# Interface mutations in a minibinder against a DUF4313 domain-containing protein

## The starting design and its site

The starting design was a helical minibinder of 63 residues, modelled against the β-strands and adjoining loops of a DUF4313 domain-containing protein from Eubacteriales. All structures were computed, and every outcome reflects how a prediction model rated the interface, with nothing measured.

Target sequence (possibly one domain of the protein): MALLEVRTEWAVYKDCFLQVARYQADNSRAIEIWNNEEGPIARITVYIAGSGLAEDETVIDTNNCPWAMELIKQHGFGQATGRMVRSGYCTYPVVKLDIEKIGEYLEVA

Starting binder sequence: MTKKEKAIELLEEIYKLVKDNPKAERIYNFIKKNMFSGGDDSDKGFPYESFERIIKFLLKKLK

The two are predicted to dock like this:
Amino acid sequence: MALLEVRTEWAVYKDCFLQVARYQADNSRAIEIWNNEEGPIARITVYIAGSGLAEDETVIDTNNCPWAMELIKQHGFGQATGRMVRSGYCTYPVVKLDIEKIGEYLEVA
Amino acid sequence: MTKKEKAIELLEEIYKLVKDNPKAERIYNFIKKNMFSGGDDSDKGFPYESFERIIKFLLKKLK
Repeated sequence: MALLEVRTEWAVYKDCFLQVARYQADNSRAIEIWNNEEGPIARITVYIAGSGLAEDETVIDTNNCPWAMELIKQHGFGQATGRMVRSGYCTYPVVKLDIEKIGEYLEVA
Repeated sequence: MTKKEKAIELLEEIYKLVKDNPKAERIYNFIKKNMFSGGDDSDKGFPYESFERIIKFLLKKLK
């Protein structure tokens, strides 16, 4: 299991890993950052109804996690598709995920 | 009562049990902030596997 360091607006979290879940409505991936000491640190995805996502796409919550796109780029978790989706006053990027790379950072049993 | 309302009640009961633990308080706030993403479709934006993992983590903190 590969580990990552997460630098948020408030703190630096070491020895982090990823957890993946699915949003019920469209089965898109909900991606969370955890470590064993703190538990859940952040959910870097957001569910936006009507986003029209491909199977390997998800929407990134840049509003609550402004650091998330840089983290995705640094670790190769995915690439911005160039498409944005709107919810309220915010727009959010759609990212095409590298599922194999993400798999390297998932918690092992 | 809706699933959302039941989940909120359960979360408040858990918080009462763990409120003196700062890590548990942060996790409570994480659930509250993230549990109901996506406006009117909150149940559709609820990843049950995430909720299950978080509850298991909180129960570990209660021992």

Helix 2 of the binder followed target residues E37 to R43. The binder's K23 and R26 formed salt bridges with target E37 and E38, respectively, while its I27 and F30 covered target P40 and its N34 met target R43. The following loop ran past target Y23, Q24 and A25, and helix 3 placed binder R53, I54 and F57 around target W34. Below, residues belong to the binder unless identified as the target's.

## Helix 3 and its flanking contacts

The Y48H/E49F mutant ranked lower than the starting design. Y48 had rested against target Q24, and E49 against target A21. The mutant could not be placed reliably, so it was unclear whether the smaller ring at 48 or the bulky, uncharged side chain at 49 was responsible.

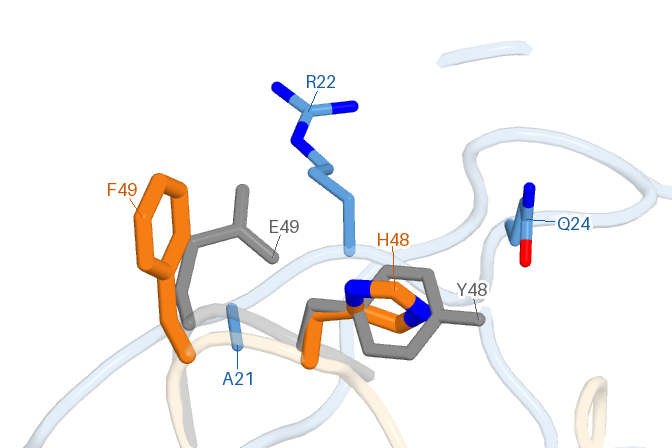
Y48H and E49F near target A21, R22 and Q24, with old side chains in gray, new ones in orange and target residues in blue. Here and below, any dashes link polar atoms that lie close in one sampled model; the text goes by what most predictions agree on, which may be fewer bonds.

K44I with F57R was predicted to destabilize the complex greatly. K44 had formed main-chain hydrogen bonds with target Q24 and A25, and F57 had lain against target W34, E38 and G39. No dependable pose emerged. A charged, flexible arginine may have been a poor substitute for a ring beside tryptophan, although the branched isoleucine could also have disturbed the loop.

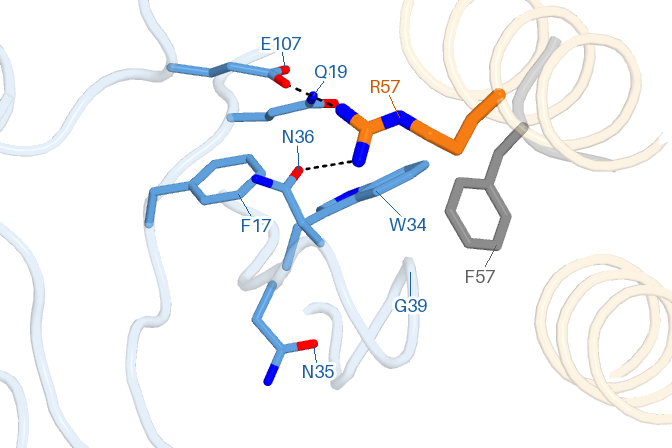
F57R with surrounding target residues, including Q19, W34 and G39.

Combining K23H, F46N and F57K gave a large predicted loss. The mutations replaced the lysine paired with target E37, a phenylalanine that grazed target Y23 and Q24, and the ring on target W34. Loss of both charge pairing and aromatic surface was a plausible cause, but the new arrangement was too uncertain to show it.

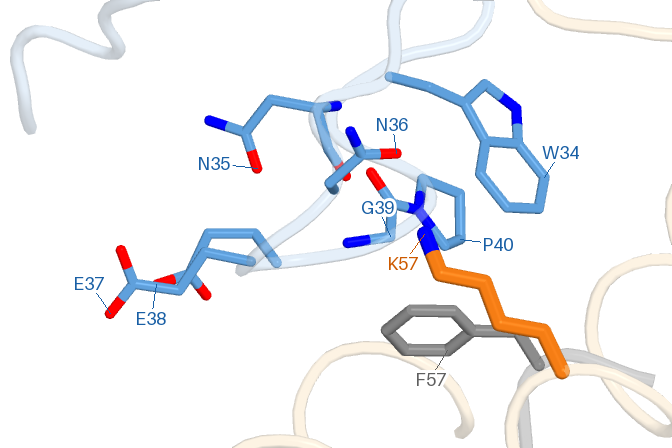
F57K, laid onto the earlier design's pose, beside target residues W34 to P40.

The modelled interaction became weaker with F30R, E49Q and F57L. F30 had covered target P40, I41 and A42, a nonpolar stretch that probably suited arginine poorly. The other mutations removed a charge beside target A21 and an aromatic ring beside target W34. Their effects could not be separated, and the mutant's position remained unresolved.

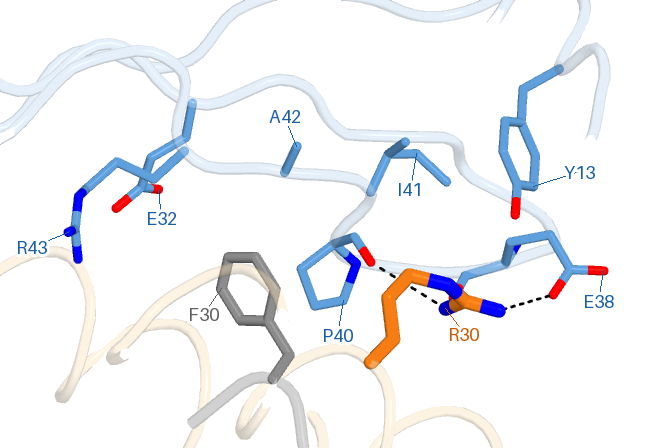
F30R with nearby target residues, including P40, I41, A42 and R43.

## The connecting loop and the surface around target P40

K44D alone was predicted to stabilize the complex, and this mutant became the working design, the basis for further mutation. Aspartate kept the main-chain hydrogen bond to target Q24 and the packing against target A25. It lacked the hydrogen bond to A25 in this model but added contact with target Y47. The short, acidic side chain may have fitted this spot better than lysine.

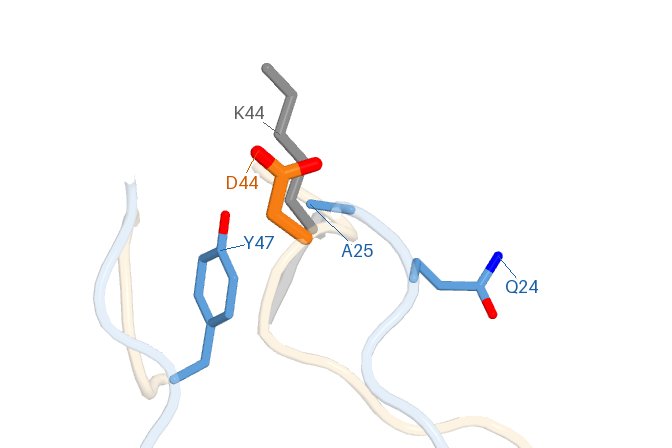
K44D beside target Q24, A25 and Y47.

I27V together with M35I ranked lower than the working design and was dropped. Valine still met target P40, as isoleucine had, and position 35 went from no consistent contact to a marginal one with target R43. These small differences did not explain the loss.

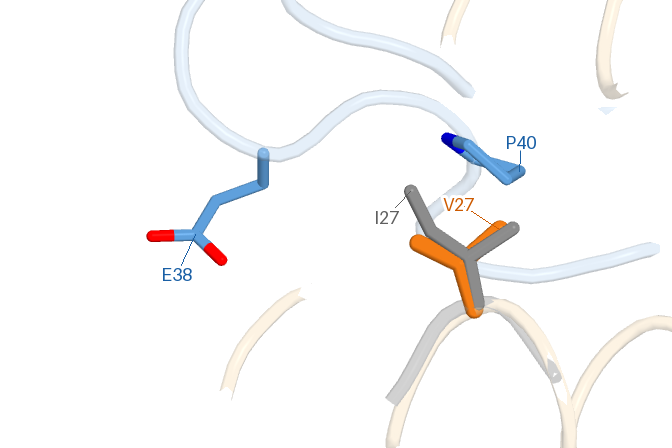
I27V beside target E38 and P40.

I54S left the modelled interaction essentially unchanged and was not retained. Isoleucine had pressed against target W34 and P40, which the small, polar serine scarcely reached. Elsewhere, F30 gained contact with target E32, and K23 lost a hydrogen bond to the backbone of target E37. Hydrophobic bulk at 54 appeared dispensable despite its place in the interface.

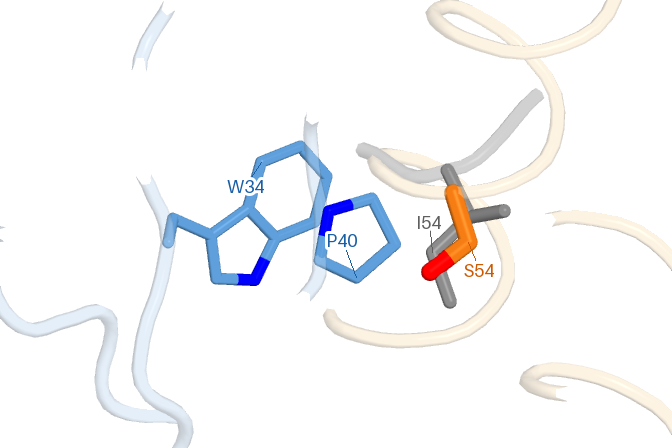
I54S beside target W34 and P40.

The F30L/N34D/G38F mutant showed a predicted loss. L30 kept target P40 and A42 but no longer reached I41. D34 exchanged a backbone hydrogen bond to target R43 for a salt bridge, while lying near the like charge of target D61. F38 found target C90, but R26, D44 and P47 lost packing against target E38, Y47 and R43, respectively. Repulsion and reduced packing may have outweighed the new contacts.

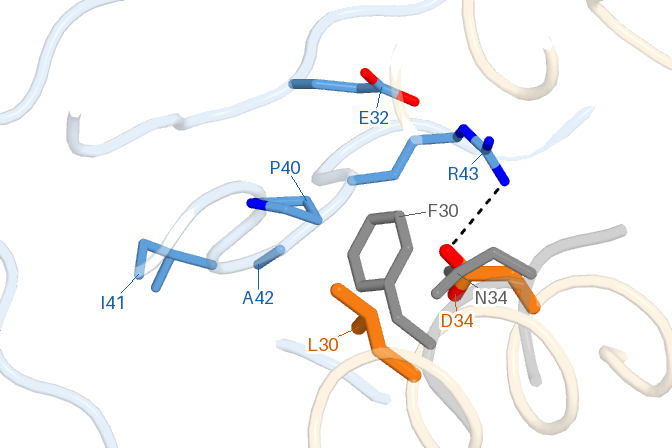
F30L and N34D with target E32 and residues P40 to R43.

With S37Y alone, the modelled interaction got weaker. Serine had made no regular contact, and tyrosine only brushed target R43, while R26 lost its packing against target E38. In this background, the large ring apparently gained too little to offset that change.

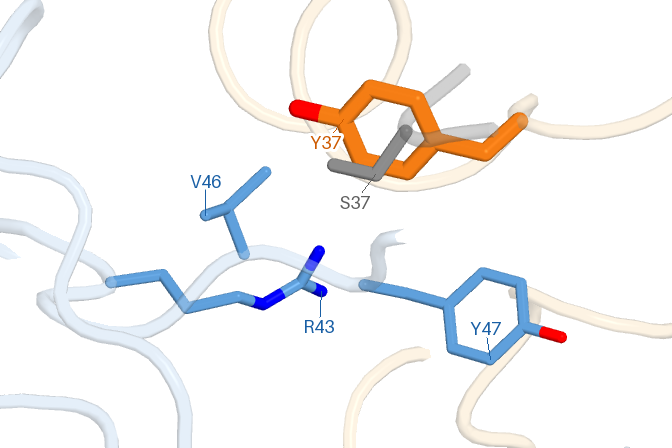
S37Y near target R43, V46 and Y47.

## Helix 3 and the scaffold behind the interface

E49V paired with R53H ranked far lower. E49 had contacted target A21, and R53 had stretched along target Q19 and W34, hydrogen bonding to Q19 and to the backbone of target V20. The mutant yielded no trustworthy pose. Histidine probably lacked the reach to reproduce those bonds, although valine, which is less suited to helices than glutamate, could have contributed.

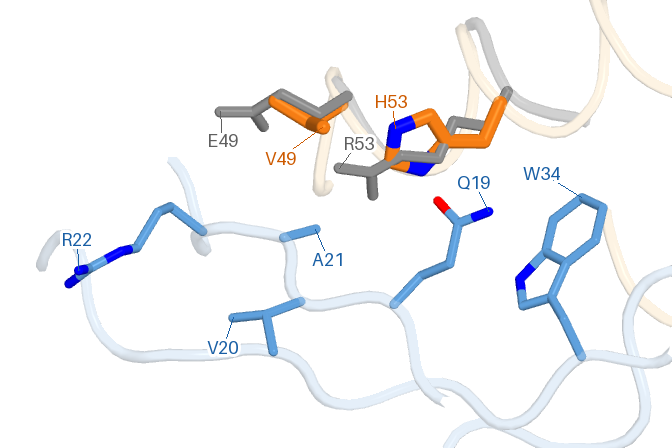
R53H and E49V with target residues Q19 to R22 and W34.

L10E, L17K and Y48L together produced a predicted gain and joined K44D in the working design. Positions 10 and 17, in helix 1, had no sustained contact with the target before or after becoming charged. L48 touched target Q24 more lightly than tyrosine had, while the F46 backbone gained a hydrogen bond to that residue. Packing of I27 on target P40 and of K33 on target N64 was lost. The loop may have settled more favorably, but no single mutation could be credited.

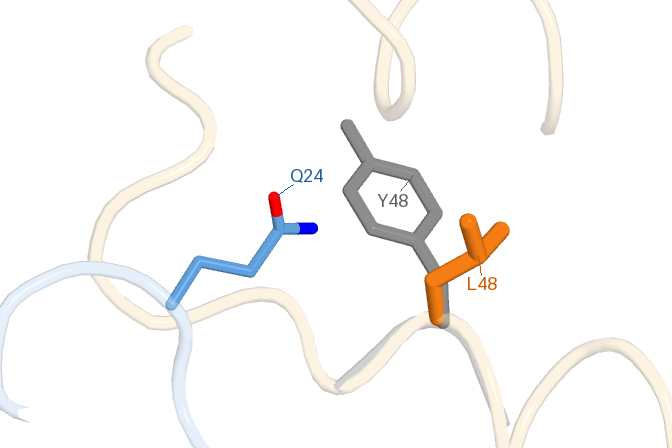
Y48L beside target Q24.

The I8K/M35I mutant ranked higher, and both mutations were carried forward. Position 8 stayed out of the interface, and isoleucine at 35 skimmed target E32 and R43 just as methionine had in the working design. The contacts offered no explanation. M35I had earlier accompanied a loss, so the differing outcomes presumably arose from its partner mutation or the background.

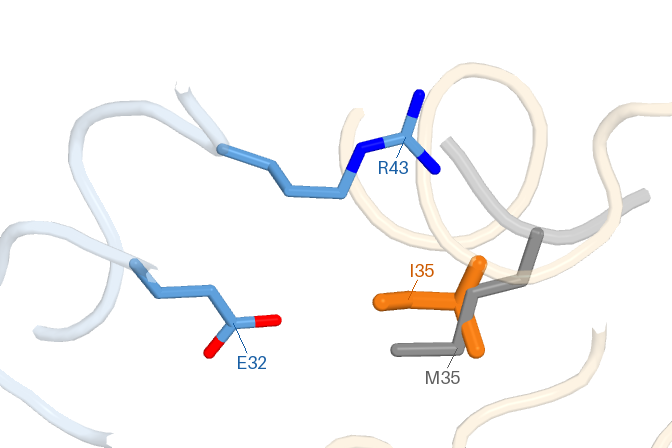
M35I near target E32 and R43.

## The aromatic contacts and the edge near target R43

F30V with F57W made the modelled interaction much weaker. Valine kept only target P40, giving up I41 and A42, whereas tryptophan retained target W34, E38 and G39 and added P40. New hydrogen bonds from K23 to the backbone of target E37 and from R53 to target Q19 did not compensate. Reduced coverage at 30 seemed the likelier cause, although a cost from the larger ring at 57 could not be excluded.

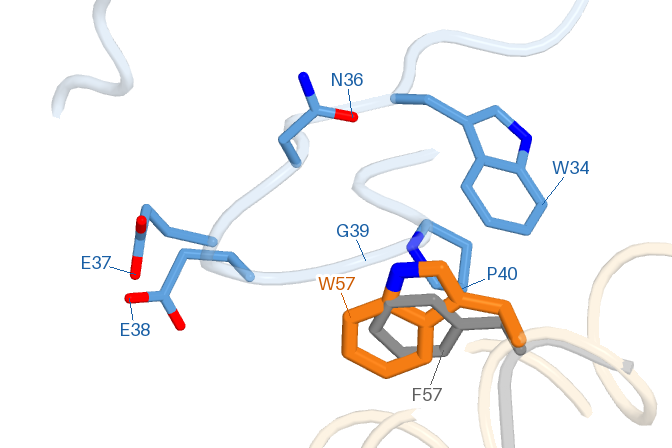
F57W with target W34 and residues N36 to P40.

S37Y combined with K61Y was predicted to stabilize the complex, and both entered the working design. By this stage S37 formed a hydrogen bond to target R43, which tyrosine replaced with packing against target R43 and V46. K61 had lain at the fringe of target N36 and E37, and Y61 made no lasting contact. Since S37Y alone had ranked lower before, the fuller contact of its ring may have depended on the intervening mutations or on K61Y.

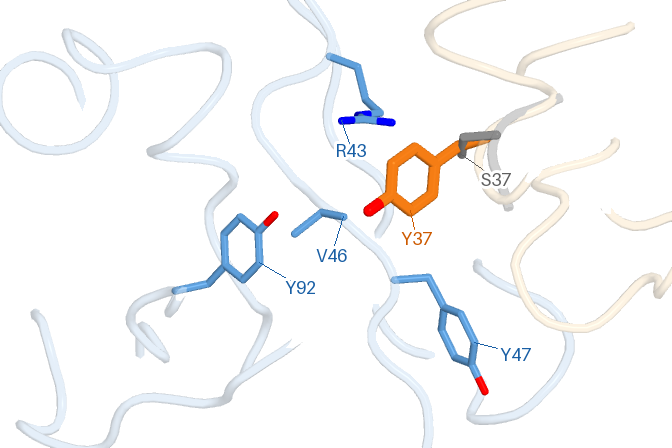
S37Y near target R43, V46, Y47 and Y92.

## Helix 1 and the side chains facing target P40

A large predicted loss followed from K3P, E5K and I27V, introduced together. Proline removed a glancing contact between K3 and target Q24, and the charge reversal at 5 lay outside the interface. V27 left target P40 and only grazed target E38. Although F57 gained contact with target P40, N34 lost its packing against target R43 and F46 its backbone hydrogen bond to target Q24, suggesting effects beyond the mutated sites.

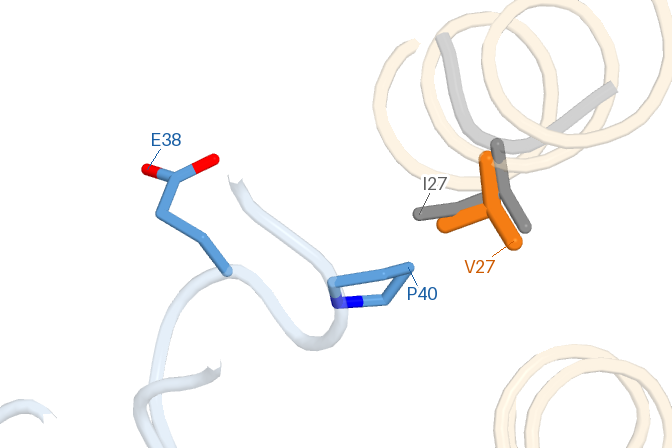
I27V with target E38 and P40.

The I14V/I54S/K63Q mutant ranked about level with the working design and was not adopted. Positions 14 and 63 had no regular target contact in either form. Serine at 54 again gave up most of the contact with target W34 and P40, while F30, P47 and F57 gained contacts with target E32, A30 and P40, respectively. These residues may have made up for the smaller side chain.

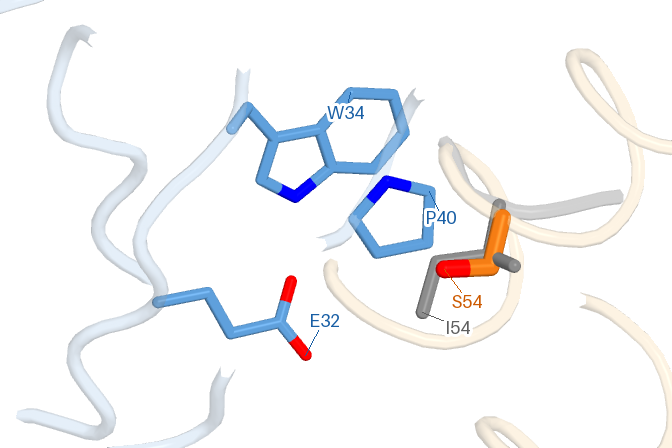
I54S with target E32, W34 and P40.

I27V by itself brought no appreciable predicted change, so isoleucine stayed. The shorter valine withdrew from target P40 and lay just within reach of target E38, while F57 picked up contact with P40. In this background, I27V alone was therefore insufficient to explain the large loss seen alongside K3P and E5K.

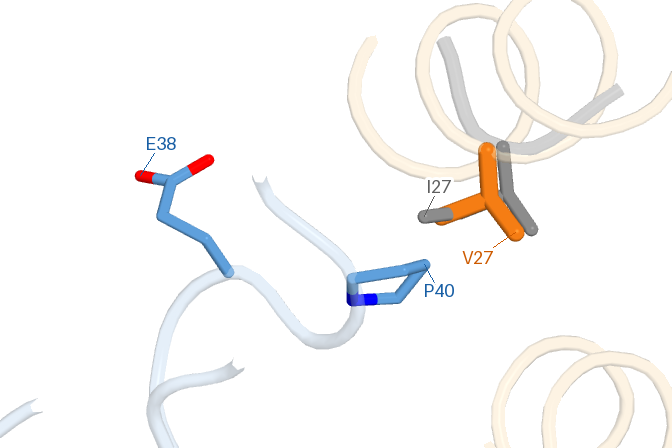
I27V near target E38 and P40.

K3P, E9L and I27V were together predicted to destabilize the complex severely. The faint contact of K3 with target Q24 disappeared, position 9 remained outside the interface, and V27 only skimmed target E38 and P40 as F57 gained contact with P40. These shifts did not account for so large an effect. K3P was a suspect because it appeared in both large losses involving I27V, but it was never tested alone.

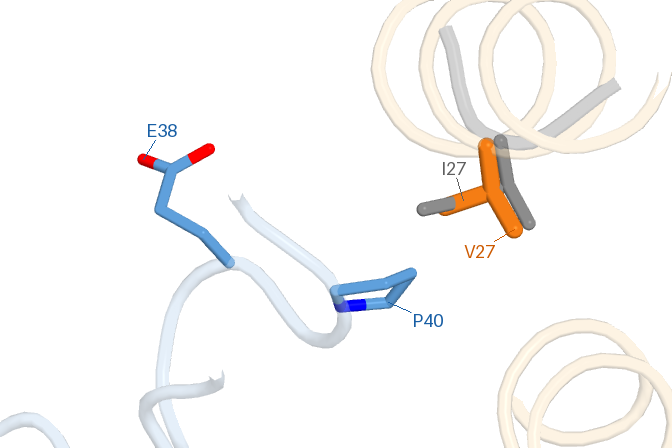
I27V shown against target E38 and P40.

## The final design and what the target favored

The best design carried I8K, L10E, L17K, M35I, S37Y, K44D, Y48L and K61Y. It ranked far higher than the starting design, and its interface was predicted with confidence.

Final binder sequence: MTKKEKAKEELEEIYKKVKDNPKAERIYNFIKKNIFYGGDDSDDGFPLESFERIIKFLLKYLK

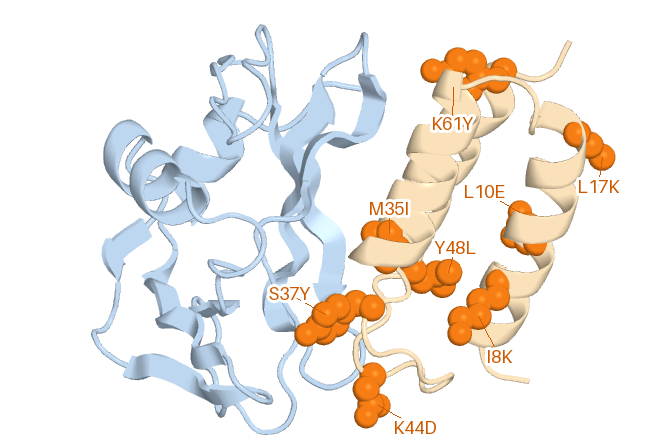
The final complex, with the target in pale blue, the binder in pale orange and side chains that differ from the start as orange spheres.

The predictions favored keeping phenylalanine at 30 across target P40, I41 and A42, phenylalanine at 57 against target W34, and a long hydrogen-bond donor, arginine, at 53 beside target Q19 and V20. Every mutant that altered one of these ranked lower, although each also carried other mutations. The final interface also included polar contacts that were never varied: R26 with target E38, and S50 with target E32.

Around this center, the models favored a loop whose backbone bonded to target Q24 and A25, with a short acidic residue at 44, the only gain traced to a single mutation. Target R43 accommodated a neutral asparagine at 34 and, in the later background with K61Y, tyrosine at 37. Smaller side chains were tolerated at 54 and, as a lone change, at 27, without benefit. Charged replacements for hydrophobic residues at 8, 10 and 17 accompanied gains without directly engaging the target.

The predictions argued, with the caution due to combined mutations, against shrinking or charging the aromatic positions 30 and 57, shortening R53, replacing E49, placing an acid at 34 near target D61, and introducing proline at 3.